Substitutions in a minibinder for a bacterial cytosolic protein

An aspartate stands out on one strand of the target, a bacterial cytosolic protein, placing a negative charge beside a largely nonpolar patch. The site also takes in charged loops and a helix rich in aromatic residues. All structures and binding effects described here are computed, not measured in a laboratory.

Target sequence: MKAFISRYFSNHSETSEQHKDEKLVTHYYNAKHEELIRGVESLFPSPSEIVAVSKERGEITVKYKGKRRAFVVATIIMVRPFRIAVDFSVTTDSGGPVDLGFSRNLIVNLYDELDGQFTRVDPS

Starting binder, with 85 residues and three helices: NEDELNDNVMTPRSIFLLQMYEATNEFKLLLRQGMDLVIENGGDPDADAVLERLYKQFHQAKADLNLEGMRAVVEELRAFVKAQQ

Modelled complex:
């Protein structure tokens, strides 16, 4: 992939444990793993497309089709019983200007929806 | 849904997934640090052959469910980051 670095800087946002943006720090939930998988799937109704659900990798891959088109990967991992980490990675479709704010704001909105459906908890 | 029957314990599958997740998190952290250091040192991270090779190797190992391969790339990237400092 020749352009991954450029995508990382210009049209990509992701969550992490030590993210500088507090809104992009990984969320944890007190829930069953399968419940969270179904919860994350529910965040992406038509016209968005769930391209893959990989329980083998703890990942859901989505073609997001909202105000802009984007590729979303959700990672849903049990770090201990009833402590499920959920991460998002969003890459907007290339060929346009830098996505200042879109990919980040999508993640913030996805987390807000999950926080309304599941009990958010501290990492450990 | 076999893993749901064991929500009270970490199964070998859950432990493996967690280990892959931890390696991926470390890779992402180090990749960001490496790219920032290349820029700080006057380079172009998109043109850095080591970063491009490590990125490809990591994702190939991840696609292959090769945890040891993933960890090896993380250690190479850690060394790269230290060399840039």
């Amino acid at each position: 992939m020749k352009a991954f670095i450029s995508r990382y800087f210009s049209n990509h946002s992701e969550t992490s444990e030590q993210h500088k943006d507090e809104k992009l720090v990984t969320h944890y939930y007190n829930a069953k793993h399968e419940e969270l998988i179904r919860g994350v799937e529910s965040l992406f109704p038509s016209p968005s497309e769930i391209v893959a659900v990989s329980k083998e990798r703890g990942e859901i891959t989505v073609k997001y089709k909202g105000k802009r088109r984007a590729f979303v990967v959700a990672t849903i991992i049990m770090v201990r019983p009833f402590r499920i980490a959920v991460d998002f990675s969003v890459t907007t479709d290339s060929g346009g200007p830098v996505d200042l704010g879109f990919s980040r704001n999508l993640i913030v909105n996805l987390y807000d929806e999950l926080d309304g459906q599941f009990t958010r908890v501290d990492p450990s | 849904n076999e893993d749901e029957l064991n929500d009270n314990v970490m199964t070998p599958r859950s432990i493996f997934l967690l280990q892959m997740y931890e390696a991926t998190n470390e890779f992402k952290l180090l990749l960001r640090q490496g790219m920032d250091l290349v820029i700080e040192n006057g380079g172009d991270p998109d043109a850095d052959a080591v970063l491009e090779r490590l990125y490809k190797q990591f994702h190939q190992a991840k696609a292959d469910l090769n945890l040891e391969g993933m960890r090896a790339v993380v250690e190479e990237l850690r060394a790269f980051v230290k060399a840039q400092q």

Each mutant is made from the current lead, initially the starting binder, and compared with it. Residues belong to the binder unless marked as the target's.

Leu17, in helix 2, rests against target Arg57, and Lys56, in helix 3, grazes target Met1. What do Leu17 to Pro and Lys56 to Ala do to binding?

Prediction: They impair it. The binder shifts, and Pro17 meets target Glu56 instead. Proline may distort the helix, though its effect is not isolated.

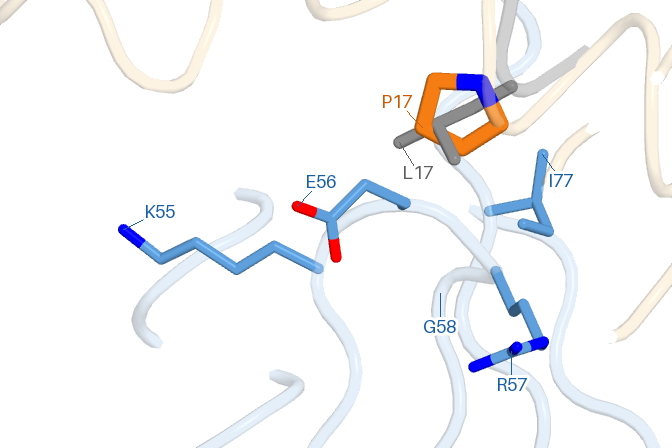
Leu17 to Pro near target Glu56 and Arg57, with the old side chain gray, the new one orange and target residues blue. Dashes in these pictures mark polar contacts in a single prediction; only those that persist from model to model count as bonds in the text.

Tyr21, in helix 2, lies against target Thr75, Ile77 and Ala85 and hydrogen-bonds to the target's strand aspartate, Asp87. What's the verdict on Tyr21 to Trp?

Prediction: Unfavourable, with much weaker binding. No reliable bound arrangement emerges, so contacts cannot explain why the larger ring fares badly in this sequence.

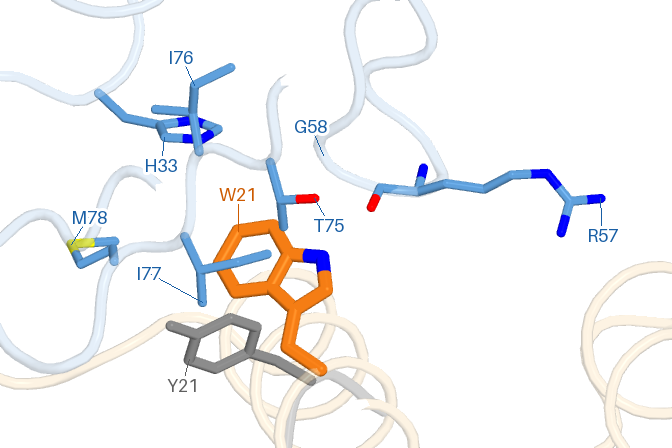
Tyr21 to Trp, overlaid on the lead's pose, near target Thr75 and Ile77.

Asp7, in helix 1, touches target Lys32 and Phe82. Would the Asp7 to Val mutant outcompete the current lead?

Prediction: Yes, plausibly it would, and it becomes the current lead. Val7 only brushes target Met78, which hardly explains the gain. The benefit may lie elsewhere, as Lys28 gains a hydrogen bond to the backbone of target Thr15 and Val38 reaches target Ile5.

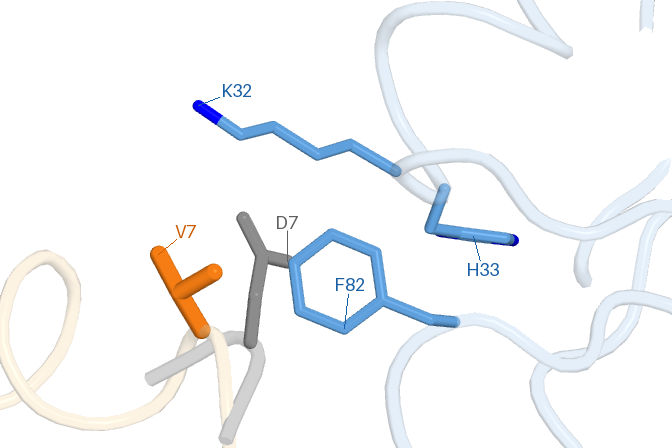
Asp7 to Val near target Lys32, His33 and Phe82.

In a loop, Val9 skims target Met78 and Pro81, while Met10 lies along target Met78 through Pro81. Leu51, in helix 3, contacts target Phe4 and Ile5. Do Val9 to Trp, Met10 to Trp and Leu51 to Lys strengthen binding?

Prediction: No, binding gets far weaker. The binder cannot be placed with confidence. Two bulky rings may crowd the loop, and lysine may be too polar for its neighbours.

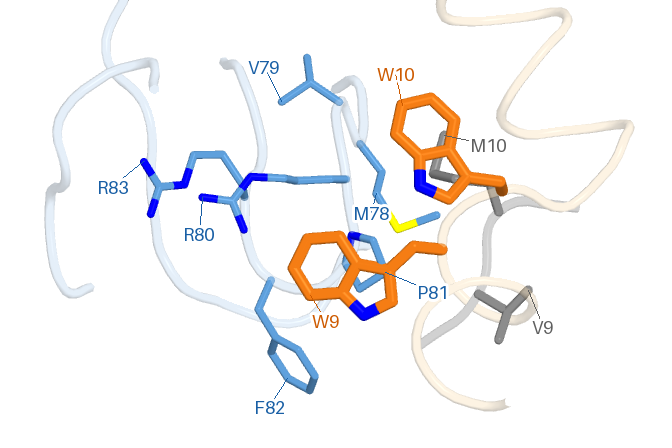
Val9 to Trp and Met10 to Trp, overlaid on the lead's pose, beside target Met78 through Arg83.

Ala63, in helix 3, hydrogen-bonds through its backbone to target Arg57. Is Ala63 to Asp a help, a hindrance or neither?

Prediction: Neither, really, so Ala63 stays. Asp63 keeps the same bond and adds no salt bridge, which suggests that the side chain contributes little.

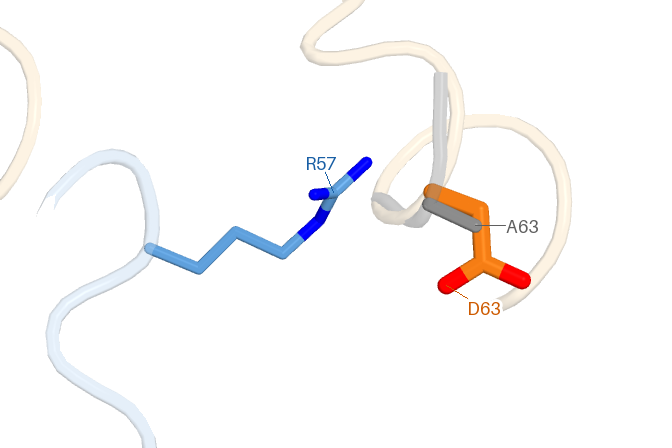
Ala63 to Asp beside target Arg57.

Tyr21 now hydrogen-bonds to target Glu17 as well as Asp87, and Leu29, in helix 2, touches target Gln18. Glu52, in helix 3, leans on target Phe4 and forms a salt bridge with target Arg7. Do Tyr21 to Val, Leu29 to Asn and Glu52 to Leu raise binding?

Prediction: They don't; they lower it sharply. No dependable complex results. Valine cannot replace the ring or its hydrogen bonds, nor leucine the salt bridge, but any of the three could be responsible.

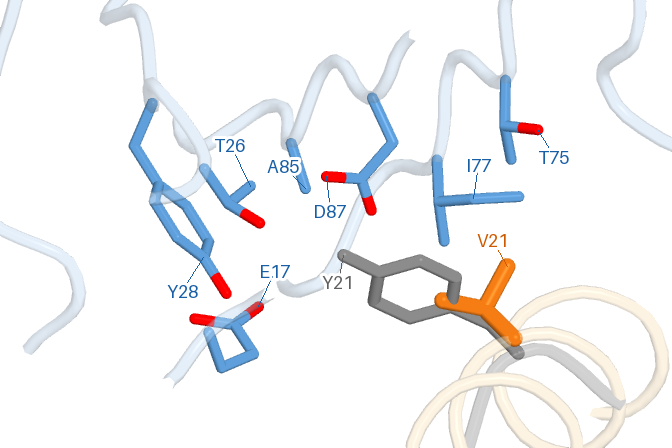
Tyr21 to Val, overlaid on the lead's pose, near target Glu17, Ile77 and Asp87.

Glu52 pairs with target Arg7, Lys62 in the same helix pairs with target Glu59, and loop residue Leu65 touches target Arg57. What do Glu52 to Leu, Lys62 to Trp and Leu65 to Asp do to binding?

Prediction: They impair it severely. The binder's position becomes uncertain, perhaps because both charge pairs are removed at once.

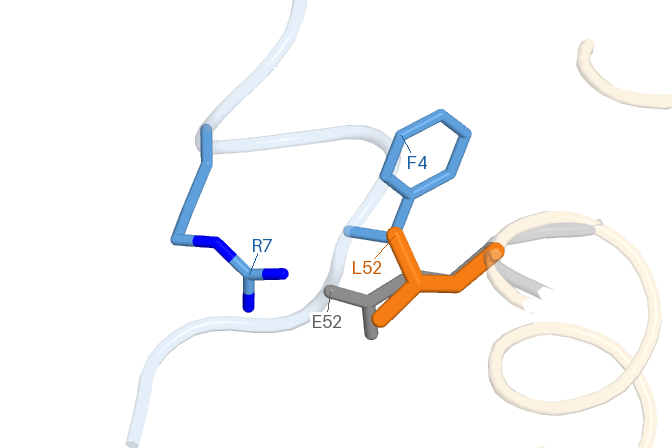
Glu52 to Leu, overlaid on the lead's pose, near target Phe4 and Arg7.

Asp48, in helix 3, sits against target Ala3 and Phe4 and hydrogen-bonds to the backbone of target Phe4 and Ile5. What's the verdict on Asp48 to Leu?

Prediction: Strongly unfavourable. No convincing binding mode remains. Aspartate probably caps the start of the target helix by accepting hydrogen bonds from exposed backbone amides, which a leucine side chain cannot do.

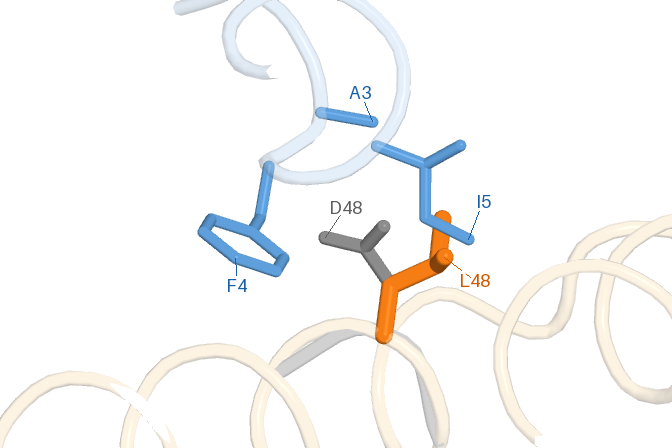
Asp48 to Leu, overlaid on the lead's pose, near target Ala3, Phe4 and Ile5.

Tyr21 covers target Thr75, Ile77 and Ala85 while bonding to target Glu17 and Asp87, and Leu65 rests on target Arg57. Would a mutant with Tyr21 to Trp and Leu65 to Glu outcompete the current lead?

Prediction: Yes, plausibly, and both substitutions carry forward. Trp21 hydrogen-bonds to target Asp87 and spreads across target Glu17, Tyr28, Ile77, Val79 and Ala85. Glu65 forms a salt bridge with target Arg57, although Lys62 loses its own. Broader packing and the new charge pair may both help. Since Trp21 alone fares badly in the starting binder, its value apparently depends on the surrounding sequence.

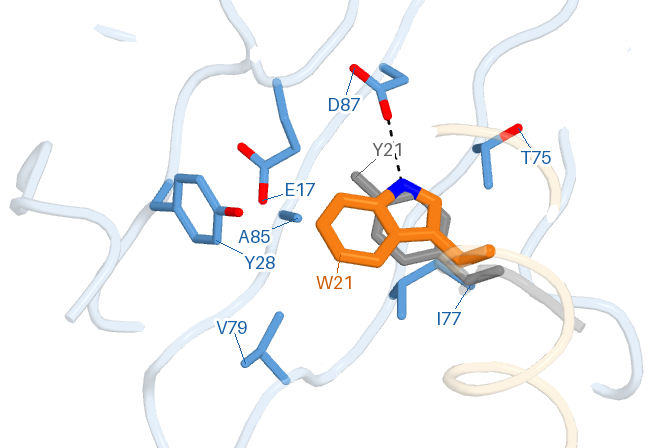
Tyr21 to Trp among target Glu17, Tyr28, Ile77, Val79 and Asp87.

Neither Gln19, in helix 2, nor Val50, in helix 3, touches the target consistently. Do Gln19 to Glu and Val50 to Ala strengthen binding?

Prediction: No, binding gets much weaker. The mutant has no trustworthy placement, and the contacts do not explain why.

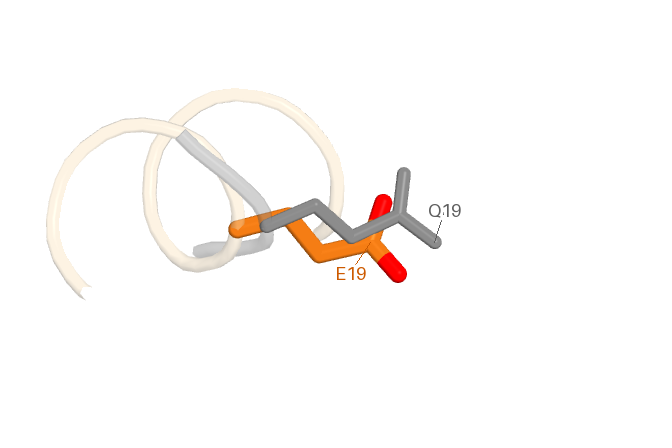
Gln19 to Glu, overlaid on the lead's pose, with no target residue close enough to draw.

In helix 3, Glu52 contacts target Phe4 and Arg7, and Tyr55 nestles against target Phe4 and Tyr8. Are Glu52 to Phe and Tyr55 to Lys a help, a hindrance or neither?

Prediction: A major hindrance. The complex is no longer well defined, possibly because a salt bridge and aromatic packing are given up together.

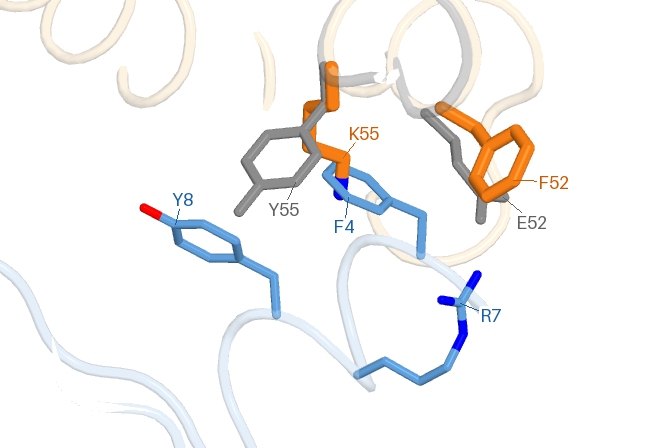
Glu52 to Phe and Tyr55 to Lys, overlaid on the lead's pose, near target Phe4, Arg7 and Tyr8.

Val7 brushes target Met78, Arg32 in helix 2 lies on target Phe9, and Val50 has no lasting target contact. Do Val7 to Asp, Arg32 to Asp and Val50 to Ala raise binding?

Prediction: They do, and this mutant becomes the current lead. The restored Asp7 touches target Lys32, Asp32 forms a salt bridge with target Lys20, and Ala50 stays off the interface. The new charge pair is a plausible contributor, but it is not tested alone.

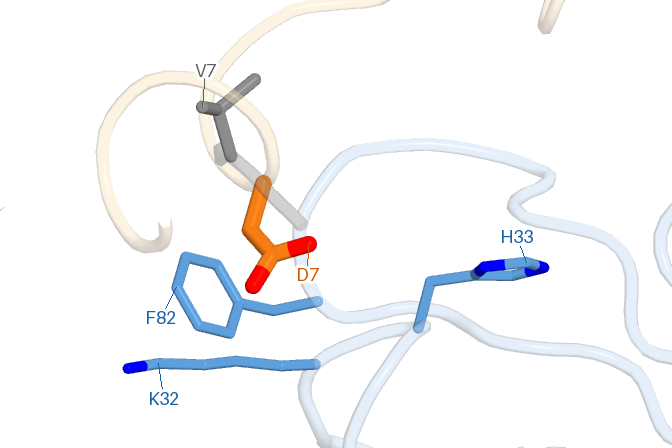
Val7 to Asp near target Lys32, His33 and Phe82.

Asn25, in helix 2, hydrogen-bonds to the backbone of target Glu17, and Asp32 pairs with target Lys20. What do Asn25 to Gln and Asp32 to His do to binding?

Prediction: They leave it about unchanged, and neither is kept. Gln25 retains the backbone bond and adds a hydrogen bond to target Asp87, while His32 bonds to target Tyr8 and touches target Phe9. These gains may offset the loss of the salt bridge and some Trp21 packing.

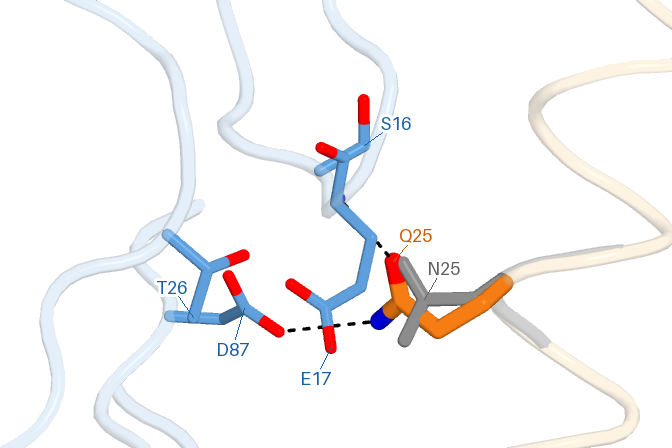
Asn25 to Gln near target Glu17 and Asp87.

Phe16, in helix 2, and Lys56 make no persistent contact with the target. What's the verdict on Phe16 to His with Lys56 to Gln?

Prediction: Unfavourable, with far weaker binding. The binder sits differently, yet neither new residue engages the target, so direct contacts leave the loss unexplained.

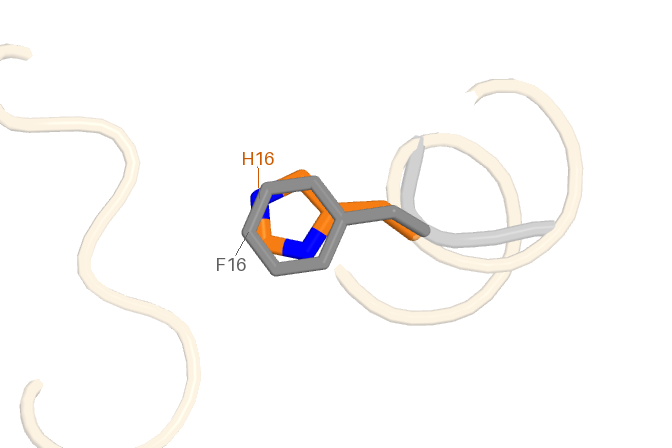
Phe16 to His, with the lead overlaid on the mutant's pose and no target residue close enough to draw.

Asn8, in helix 1, grazes target Pro81 and Phe82, Leu17 touches target Arg57, and Trp21 covers the patch beside target Asp87. Would a mutant with Asn8 to Gly, Leu17 to Arg and Trp21 to Tyr outcompete the current lead?

Prediction: No, plausibly it would lose by a wide margin. The binder docks another way, with none of the three in steady contact. Tyrosine serves in earlier leads, so repulsion between Arg17 and target Arg57, or a helix loosened by glycine, may contribute.

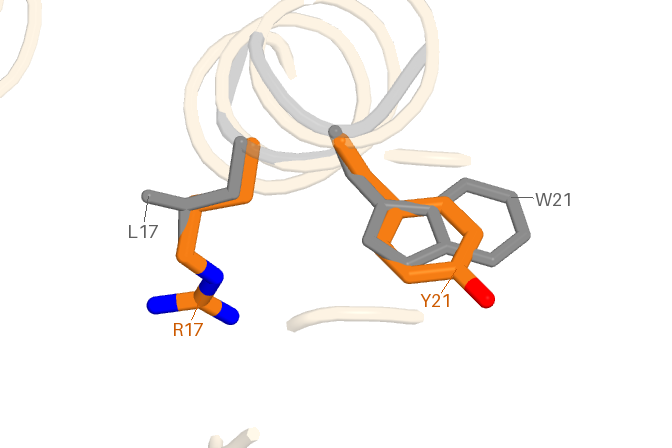
Trp21 to Tyr and Leu17 to Arg, with the lead overlaid on the mutant's pose and no target residue close enough to draw.

Asn25 bonds to the backbone of target Glu17, Ile39 in helix 2 touches target Ile5, and Glu52 pairs with target Arg7. Do Asn25 to Ile, Ile39 to Leu and Glu52 to Asp strengthen binding?

Prediction: No, binding weakens greatly. In a different pose, Ile25 has no regular partner, Leu39 meets target Phe82 and Asp52 pairs with target Arg80. The lost hydrogen bond or the shorter acid may undermine the original fit.

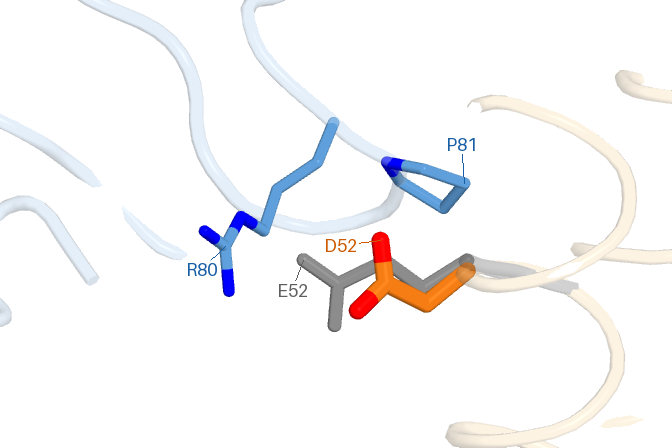
Glu52 to Asp near target Arg80 and Pro81, with the lead overlaid on the mutant's pose.

Leu5, in helix 1, has no stable target contact, Asp32 pairs with target Lys20, and Met35, in helix 2, fits against target Ile5, Tyr8 and Phe9. Are Leu5 to Glu, Asp32 to Arg and Met35 to Ile a help, a hindrance or neither?

Prediction: A hindrance. None of the new residues holds a contact, and Val38 and Ile39 leave target Ile5. Branched isoleucine may lack methionine's reach, and arginine cannot form a salt bridge with lysine.

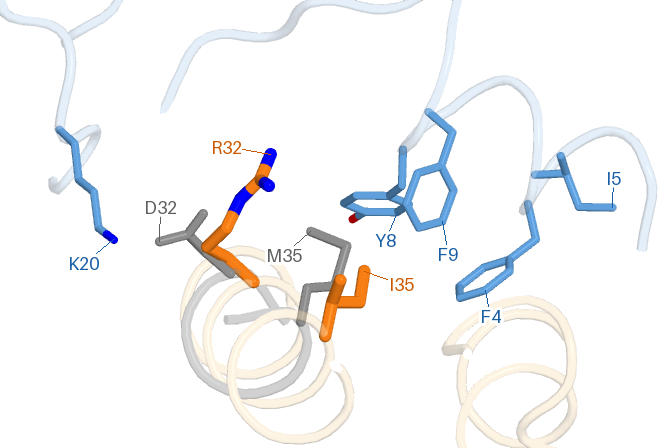
Met35 to Ile and Asp32 to Arg near target Ile5, Tyr8, Phe9 and Lys20.

Asp36, in helix 2, also forms a salt bridge with target Lys20. Does Asp36 to Val raise binding?

Prediction: It doesn't; binding is essentially flat, and Asp36 stays. Val36 only skims the lysine, for which Asp32 may be partner enough.

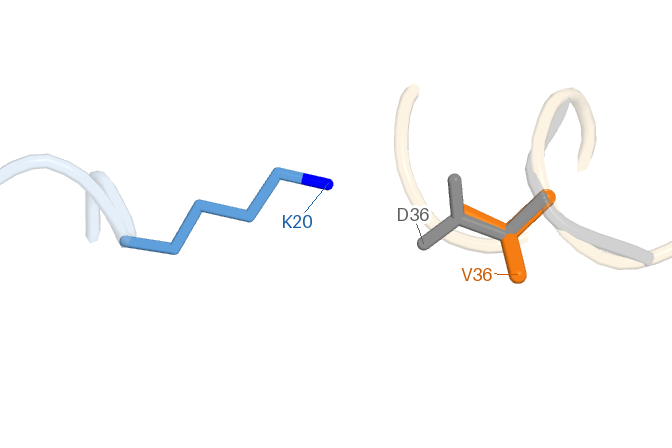
Asp36 to Val beside target Lys20.

Trp21 spans the nonpolar patch and bonds to target Asp87, while Leu51 lies against target Phe4 and Ile5. What do Trp21 to Gln and Leu51 to Phe do to binding?

Prediction: They impair it heavily. Gln21 touches only target Ile77, and Phe51 makes just a glancing contact with target Ile5. Glutamine probably covers too little surface, and phenylalanine may fit poorly against the target helix.

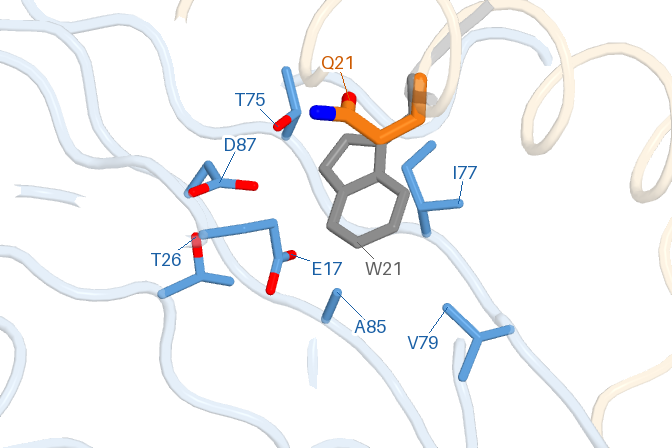
Trp21 to Gln near target Glu17, Ile77, Val79 and Asp87.

The best design overall differs from the start by Tyr21 to Trp, Arg32 to Asp, Val50 to Ala and Leu65 to Glu. It is predicted to bind far better than the start, with a confidently modelled interface.

Final sequence: NEDELNDNVMTPRSIFLLQMWEATNEFKLLLDQGMDLVIENGGDPDADAALERLYKQFHQAKADENLEGMRAVVEELRAFVKAQQ

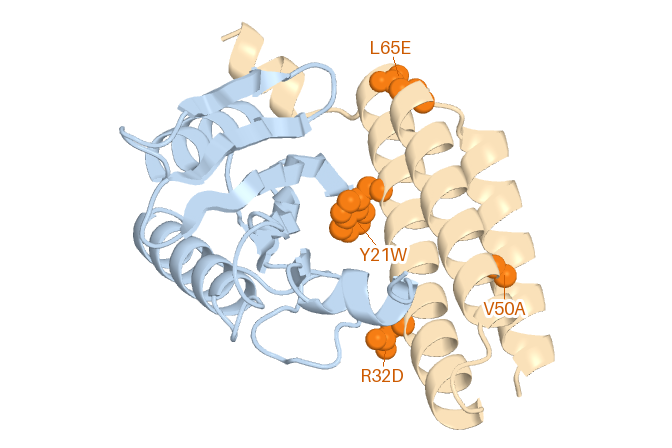
The whole final complex, with the target pale blue, the binder pale orange and side chains that differ from the start as orange spheres.

On the target's strands, the predictions favour an aromatic hydrogen-bond donor at binder position 21, covering target Ile77 and Ala85 and reaching target Asp87. Tryptophan succeeds there only in designs that also carry Glu65. Against the target's aromatic helix, they favour Asp48 as a backbone cap, the clearest requirement from a single substitution. They also favour nonpolar or aromatic packing from Met35, Leu51 and Tyr55, and from Met10 near target Pro81, though that evidence comes from combined substitutions.

Around these patches, the favoured design sets acids against the target's basic residues: Glu52 with target Arg7, Glu65 with target Arg57 and Asp32 with target Lys20. Positions 36 and 63 tolerate the replacements tried. The predictions argue against removing the cap and, less directly, against proline or arginine at 17, nonaromatic residues at 21, lysine at 51 or 55, and replacing Glu52. They also advise caution with residues that do not touch the target, since changing these can still upset the modelled complex.